The surface this minibinder covers on a DUF2203 family protein from Acidimicrobiales consists of an acidic helix, a neighbouring strand and the loops around them. Hydrophobic and aromatic side chains run along the helix and strand, bordered by charged groups. All structures and outcomes described here are computed, and none has been tested in the laboratory.

Target sequence: MDSIGDIENVGMIEARHAKVTSTDKTTNLDVPVTGDLTLDEMEAVLLDSAIELGLYFSRITVLGTKQYPGNRHWHLKQGPGQRGCLDVTYWPAGPLMWISMRNYEPAWVHAYGSRLGSELKRRFA

Starting binder, 64 residues: QAEYAFYFYSEDEFNSPEFERAAEAAHQRAQAGRFEVDLSGLSPNQRRYIEEQLRRALRRLLRR

Predicted complex (target, then binder):
């Protein structure tokens, strides 16, 4: 099973495996923000960056934790039928901005997370 | 920029299956160079946002 030698027996895909994969292990990539952008200003910058990479906003919402009141949270997708979602959050009060990539997401999510971070850094320079 | 502020009157307005489907359809059409999108059934704010995404995709195409 998964009890002993846990991760290596991961043919334990499903169960524990499902539990392991369903635990939200998330990689966060910090984006250095150099200005005091409002939510709307940051969203405009982010949308331009997303479009340049061939991505689009599939959902716009608020991250559900109380740690970042006043945040905005975007789901970015690559195209129809493409599994995976790149998440971005901006919290003006920090300011903090970060890109979130779940460990089980397909490789494109991680690759585009890095590219998006670089594009945003370029625009903030 | 101020226009985007008027598109968020509800935290769920852009976090819905209807918006998601329309955004996906618009993205697909923009990649094919089409700008006409059926946005019936969407709220005025949702329509404006989808149209803005289309507009930006158009500007990118014209640079290419």
């Amino acid at each position: 099973m998964d009890s002993i030698g846990d991760i290596e027996n991961v043919g334990m895909i499903e169960a524990r495996h499902a539990k392991v994969t369903s635990t939200d292990k998330t990689t966060n990539l910090d984006v250095p923000v150099t200005g005091d952008l409002t939510l709307d200003e940051m969203e405009a910058v982010l949308l331009d960056s997303a479009i340049e990479l061939g991505l689009y906003f599939s959902r716009i919402t608020v991250l559900g934790t109380k740690q970042y009141p006043g945040n905005r949270h975007w789901h970015l997708k690559q195209g129809p039928g493409q599994r995976g979602c790149l998440d971005v959050t901006y919290w003006p009060a920090g300011p903090l901005m970060w890109i979130s990539m779940r460990n089980y997401e397909p490789a494109w999510v991680h690759a585009y997370g890095s590219r998006l971070g670089s594009e945003l850094k370029r625009r903030f320079a | 920029q101020a226009e985007y502020a008027f598109y968020f009157y509800s935290e769920d307005e852009f976090n819905s299956p209807e918006f998601e489907r329309a955004a996906e359809a618009a993205h697909q059409r923009a990649q094919a160079g089409r700008f006409e999108v059926d946005l019936s059934g969407l709220s005025p704010n949702q329509r404006r946002y989808i149209e803005e995404q289309l507009r930006r995709a158009l500007r990118r195409l014209l640079r290419r």

The starting design is the first baseline, and a variant replaces it only by ranking higher. The binder's first helix meets the target strand at Ile60, its second crosses target Tyr56, and its third lies against the acidic helix.

Trial 1, N15L+E20A+E24M, ranks far lower than the baseline. In the starting binder, Asn15 hydrogen-bonds to target Arg59, Glu20 forms salt bridges with target Arg59 and Lys77, and Glu24 rests against target Tyr56 and Pro80 while bonding to the Gly81 backbone. Nonpolar replacements would give up these polar links, and the variant has no reliable placement, though no single swap can be blamed.

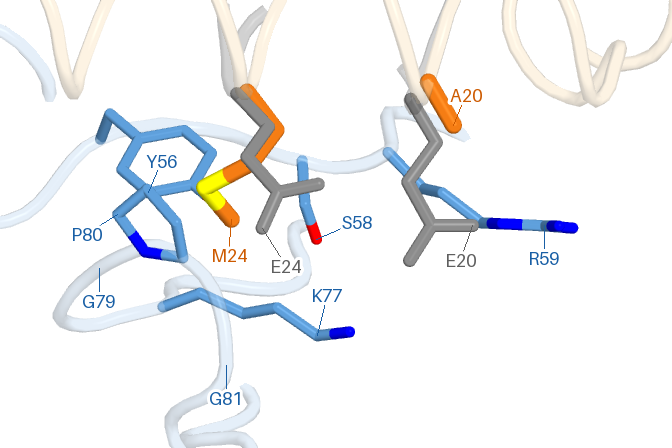
E24M and E20A near target Tyr56, Arg59, Lys77 and Pro80, with old side chains in gray, new ones in orange and target residues in blue. These views use one predicted model apiece and draw its polar contacts as dashes; the discussion ignores those that don't recur across predictions.

In trial 2, R56E is predicted to impair binding severely. Arg56, in the binder's third helix, lies across target Leu47 and Ile51, bonds to the Ala44 backbone and pairs with Asp48. Glutamate would face that aspartate with a like charge, a plausible reason why no convincing complex emerges.

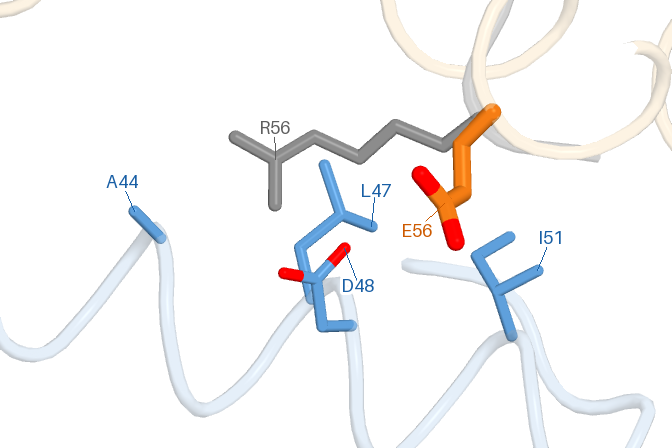
R56E beside target Ala44, Leu47, Asp48 and Ile51.

Trial 3, A23P, comes out far behind in the prediction. Binder Ala23 sits against target Tyr56 from within the second helix. Proline lacks the backbone hydrogen that a helix uses for bonding, so it probably distorts this segment, and the docking becomes uncertain.

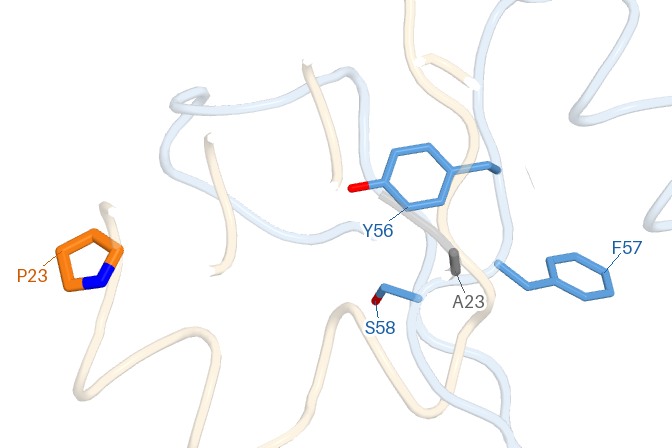
A23P beside target Tyr56, Phe57 and Ser58.

Trial 4 combines F14Y+E24R+Q31Y and ranks much lower. Binder Phe14 both contacts target Ile60 and shares a backbone hydrogen bond with it, Glu24 meets target Tyr56 and Pro80, and Gln31 only grazes target Gln78. A hydroxyl beside the isoleucine or the reversed charge at position 24 could be responsible, but the model is too uncertain to say.

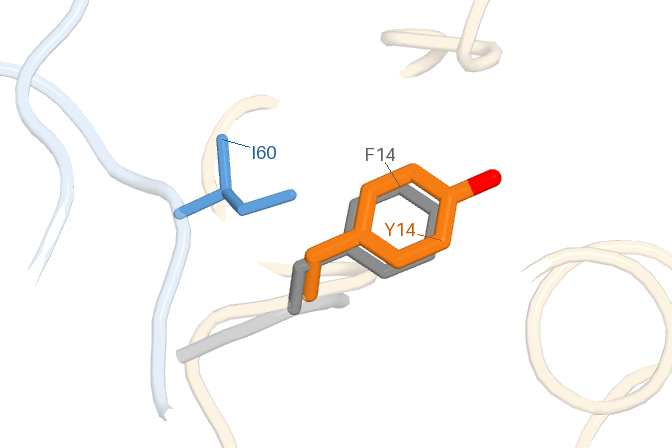
F14Y beside target Ile60.

Trial 5, A5N+E20D+A23S, ranks about level with the baseline and is not carried forward. Binder loop position 5 makes no lasting contact either way. Asp20 preserves the salt bridges to target Arg59 and Lys77, while Ser23 stays against target Tyr56 and adds a hydrogen bond to the Phe57 backbone. Keeping the charge at 20 and the small size at 23 appears to be tolerated.

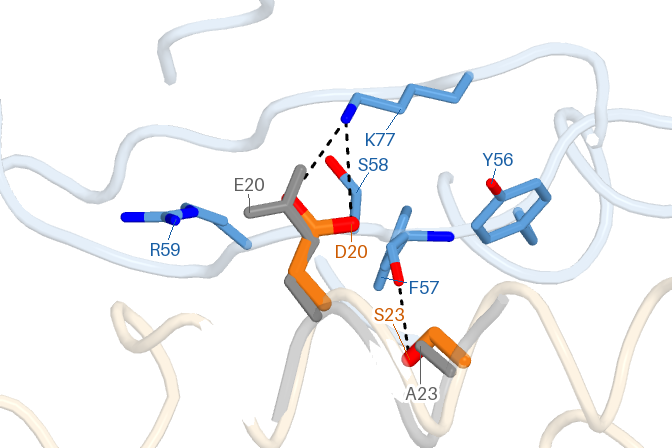
E20D and A23S near target Tyr56, Phe57, Arg59 and Lys77.

With E20W, trial 6 falls far behind in the prediction. Tryptophan cannot pair with target Arg59 and Lys77 as the binder's glutamate does, and the binder finds no dependable position. Lost charge, added bulk or both may explain this.

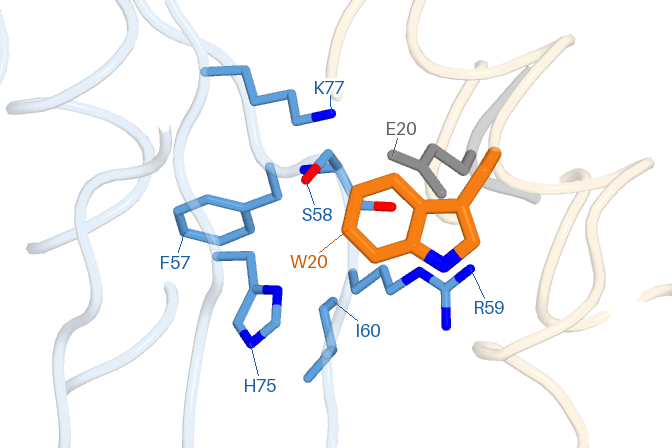
E20W near target Ser58, Arg59, His75 and Lys77.

Trial 7, F8L+P17H+R56Y, is predicted to impair binding greatly. Binder Phe8 has no stable target contact, and Pro17 merely brushes target Arg59. The variant's contacts cannot be assigned, but losing the salt bridge from Arg56 to target Asp48 is a likely contributor, in keeping with trial 2.

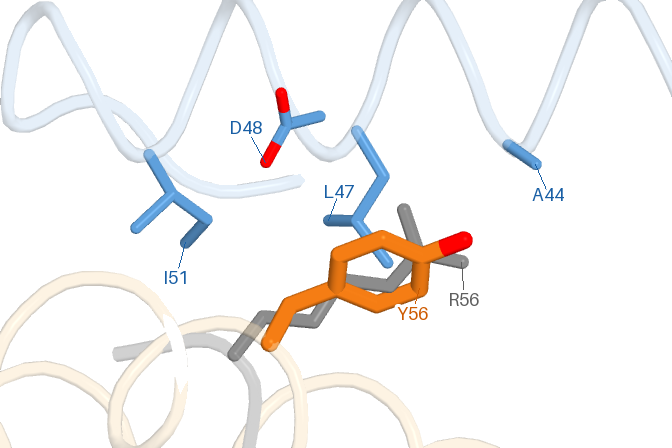
R56Y beside target Ala44, Leu47, Asp48 and Ile51.

In trial 8, S16P+A23W+E24K ranks far lower. Ser16, in a binder loop, lightly touches target Arg59, whereas Ala23 and Glu24 both lean on target Tyr56. No clear binding mode remains. Tryptophan may crowd the tyrosine, although the stiffened loop and reversed charge could also matter.

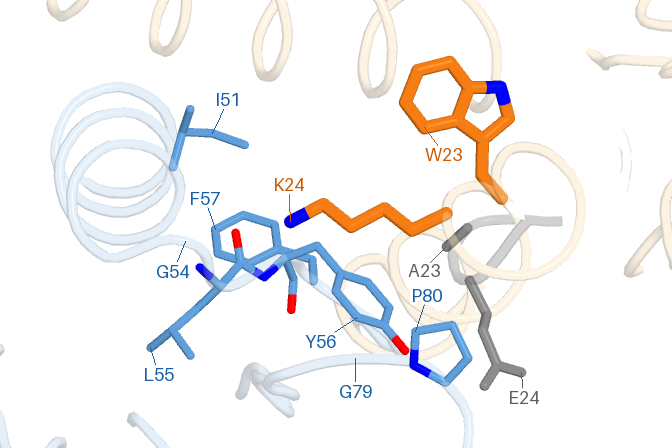
E24K and A23W near target Leu55, Tyr56, Phe57 and Pro80.

Trial 9, A23D, comes out a long way behind. Where alanine and serine both fit against target Tyr56, aspartate leaves the complex poorly defined. A charged group is probably costly to bury in so close a contact.

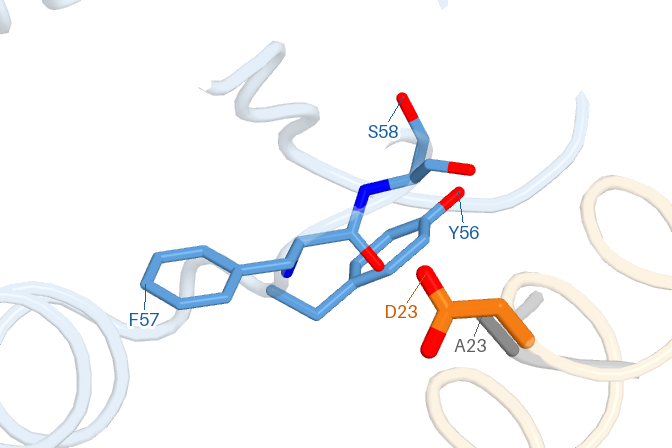
A23D beside target Tyr56, Phe57 and Ser58.

Trial 10, R59E, is predicted to improve binding and becomes the baseline. The binder's own position 59, in the third helix, holds no steady contact as either residue. The binder shifts, however: its Glu20 now rests on target Ser58, His27 on Gly54 and Tyr49 on Leu47, while Tyr49 leaves target Glu43 and Gln53 leaves target Leu47. Less positive charge might seem unhelpful near an acidic helix, and direct contacts do not explain the gain.

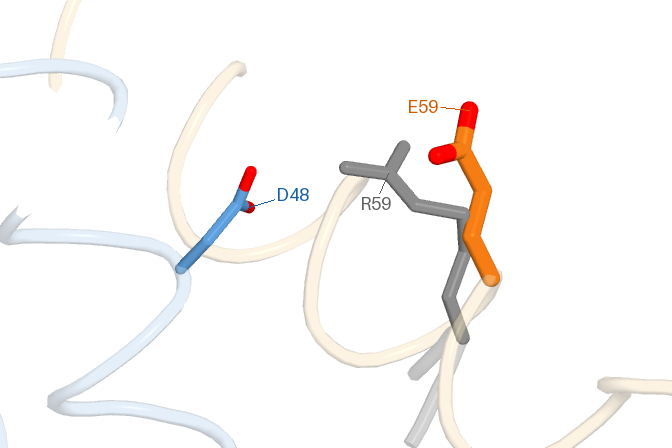
Binder swap R59E with target Asp48.

Trial 11 adds A2L+Y9H+Y49R and ranks far below this new baseline. Binder loop residues Ala2 and Tyr9 have little or no contact, but Tyr49 covers target Leu47, Phe57 and Ile60. Arginine would suit that hydrophobic patch poorly, which may be why the docking is unresolved, though the swaps are not tested separately.

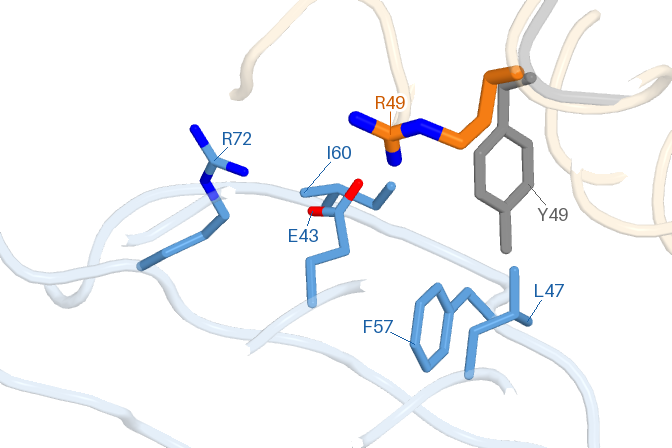
Y49R near target Glu43, Leu47, Phe57 and Ile60.

In trial 12, E20Q+E24Y+Q28H is predicted to impair binding sharply. Along the baseline's second helix, Glu20 touches target Ser58 and pairs with Lys77, Glu24 meets target Tyr56 and Pro80, and Gln28 also meets that proline. The variant cannot be placed with confidence. Neutralizing both acids may contribute, as may the larger rings.

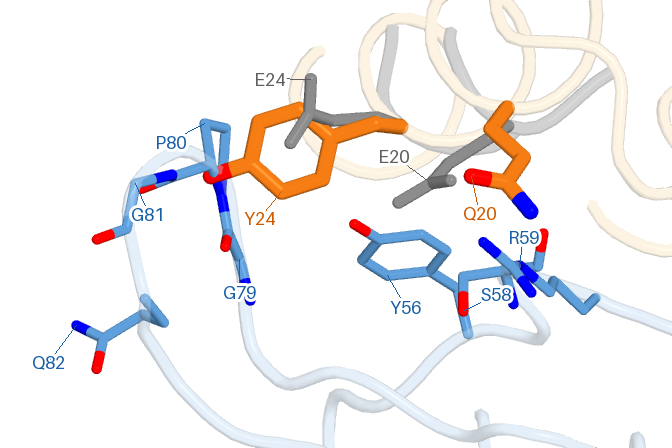
E20Q and E24Y near target Tyr56, Ser58, Arg59 and Pro80.

Trial 13, E3A+Y9F+N15Q, comes out ahead, and these swaps join R59E in the baseline. Binder position 3 still makes no regular contact. Whereas Tyr9 only skims target Thr61, Phe9 settles against Ile60, Thr61, Val62 and Arg72, perhaps because a ring without a hydroxyl is easier to bury. Gln15 bonds to target Thr61 and lies against Arg59, reversing the roles these had with Asn15. As the binder shifts, its Tyr7 gains a hydrogen bond to target Glu43 and its Glu11 reaches Val62. The credit belongs to the set.

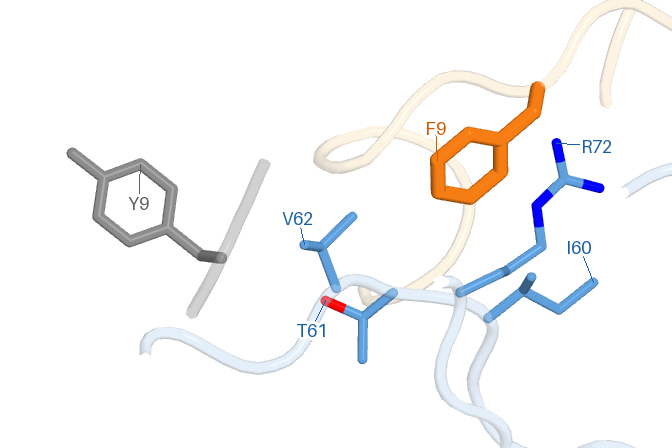
Y9F beside target Ile60, Thr61, Val62 and Arg72.

Trial 14, F9E, ranks much lower. Glutamate keeps only glancing contact with target Thr61 and Val62 in place of the ring's packing. The binder moves, losing the new Tyr7 and Glu11 contacts and the bond from Arg56 to target Ala44, although Arg56 gains packing against Asp48. The ring thus appears to help anchor this arrangement.

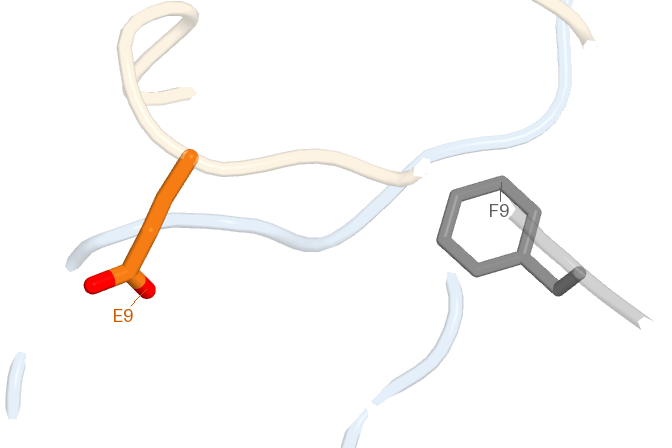
F9E in the binder.

In trial 15, F14Y+E20M+R60E comes out far behind, with no trustworthy complex. In the baseline, Phe14 sits on target Ile60, Glu20 pairs with target Arg59, and Arg60 lies along target Ile51 and pairs with Glu52. The swaps would remove both salt bridges and set acid against acid, but their separate costs are unknown.

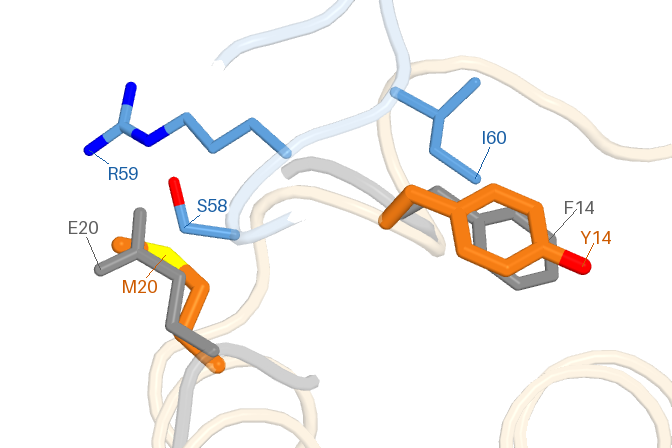
F14Y and E20M near target Ser58, Arg59 and Ile60.

Trial 16, F6Y, is predicted to impair binding greatly. Binder loop residue Phe6 has no persistent target contact, and tyrosine just reaches target Arg72. Binder Gln15 gains packing on target Thr61, but Phe9 loses its hold on Thr61 and Val62. The hydroxyl may disturb the loop, though such modest changes hardly account for so large a drop.

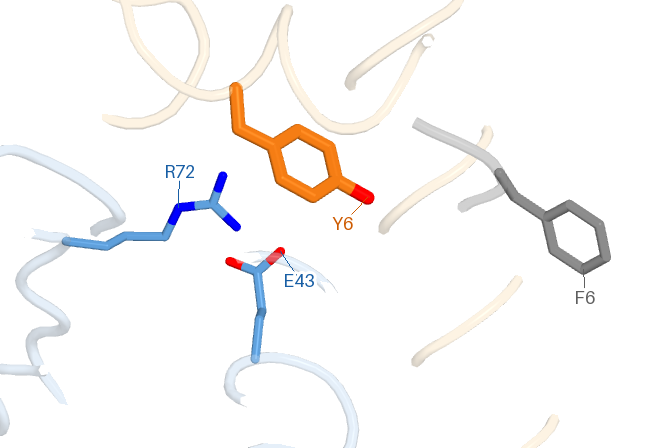
F6Y near target Glu43 and Arg72.

The best design is that of trial 13, carrying E3A+Y9F+N15Q+R59E. It ranks far higher than the start, and its interface is predicted with confidence.

Final binder: QAAYAFYFFSEDEFQSPEFERAAEAAHQRAQAGRFEVDLSGLSPNQRRYIEEQLRRALERLLRR

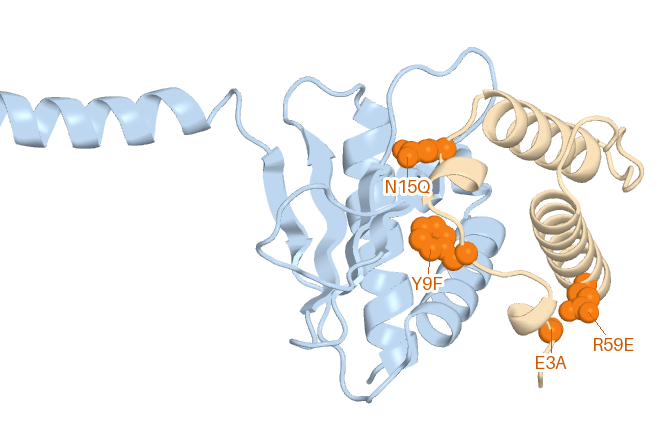
The final complex, with the target in pale blue, the binder in pale orange and side chains that differ from the start as orange spheres.

Against this target, the predictions favor aromatic binder residues around target Ile60, namely Phe9, Phe14 and Tyr49, although only position 9 is tested alone. They favor a small, uncharged side chain at binder position 23 against target Tyr56, and an acid at 20 facing target Arg59 and Lys77. Along the acidic helix they favor binder Arg56 opposite Asp48 and, less certainly, Arg60 opposite Glu52, with glutamate preferred to arginine at binder position 59. They argue against proline or aspartate at 23, tryptophan at 20, an acid at 9 or 56, and tyrosine at 6. Replacing binder Glu24 also calls for caution, since every combination that does so ranks far lower.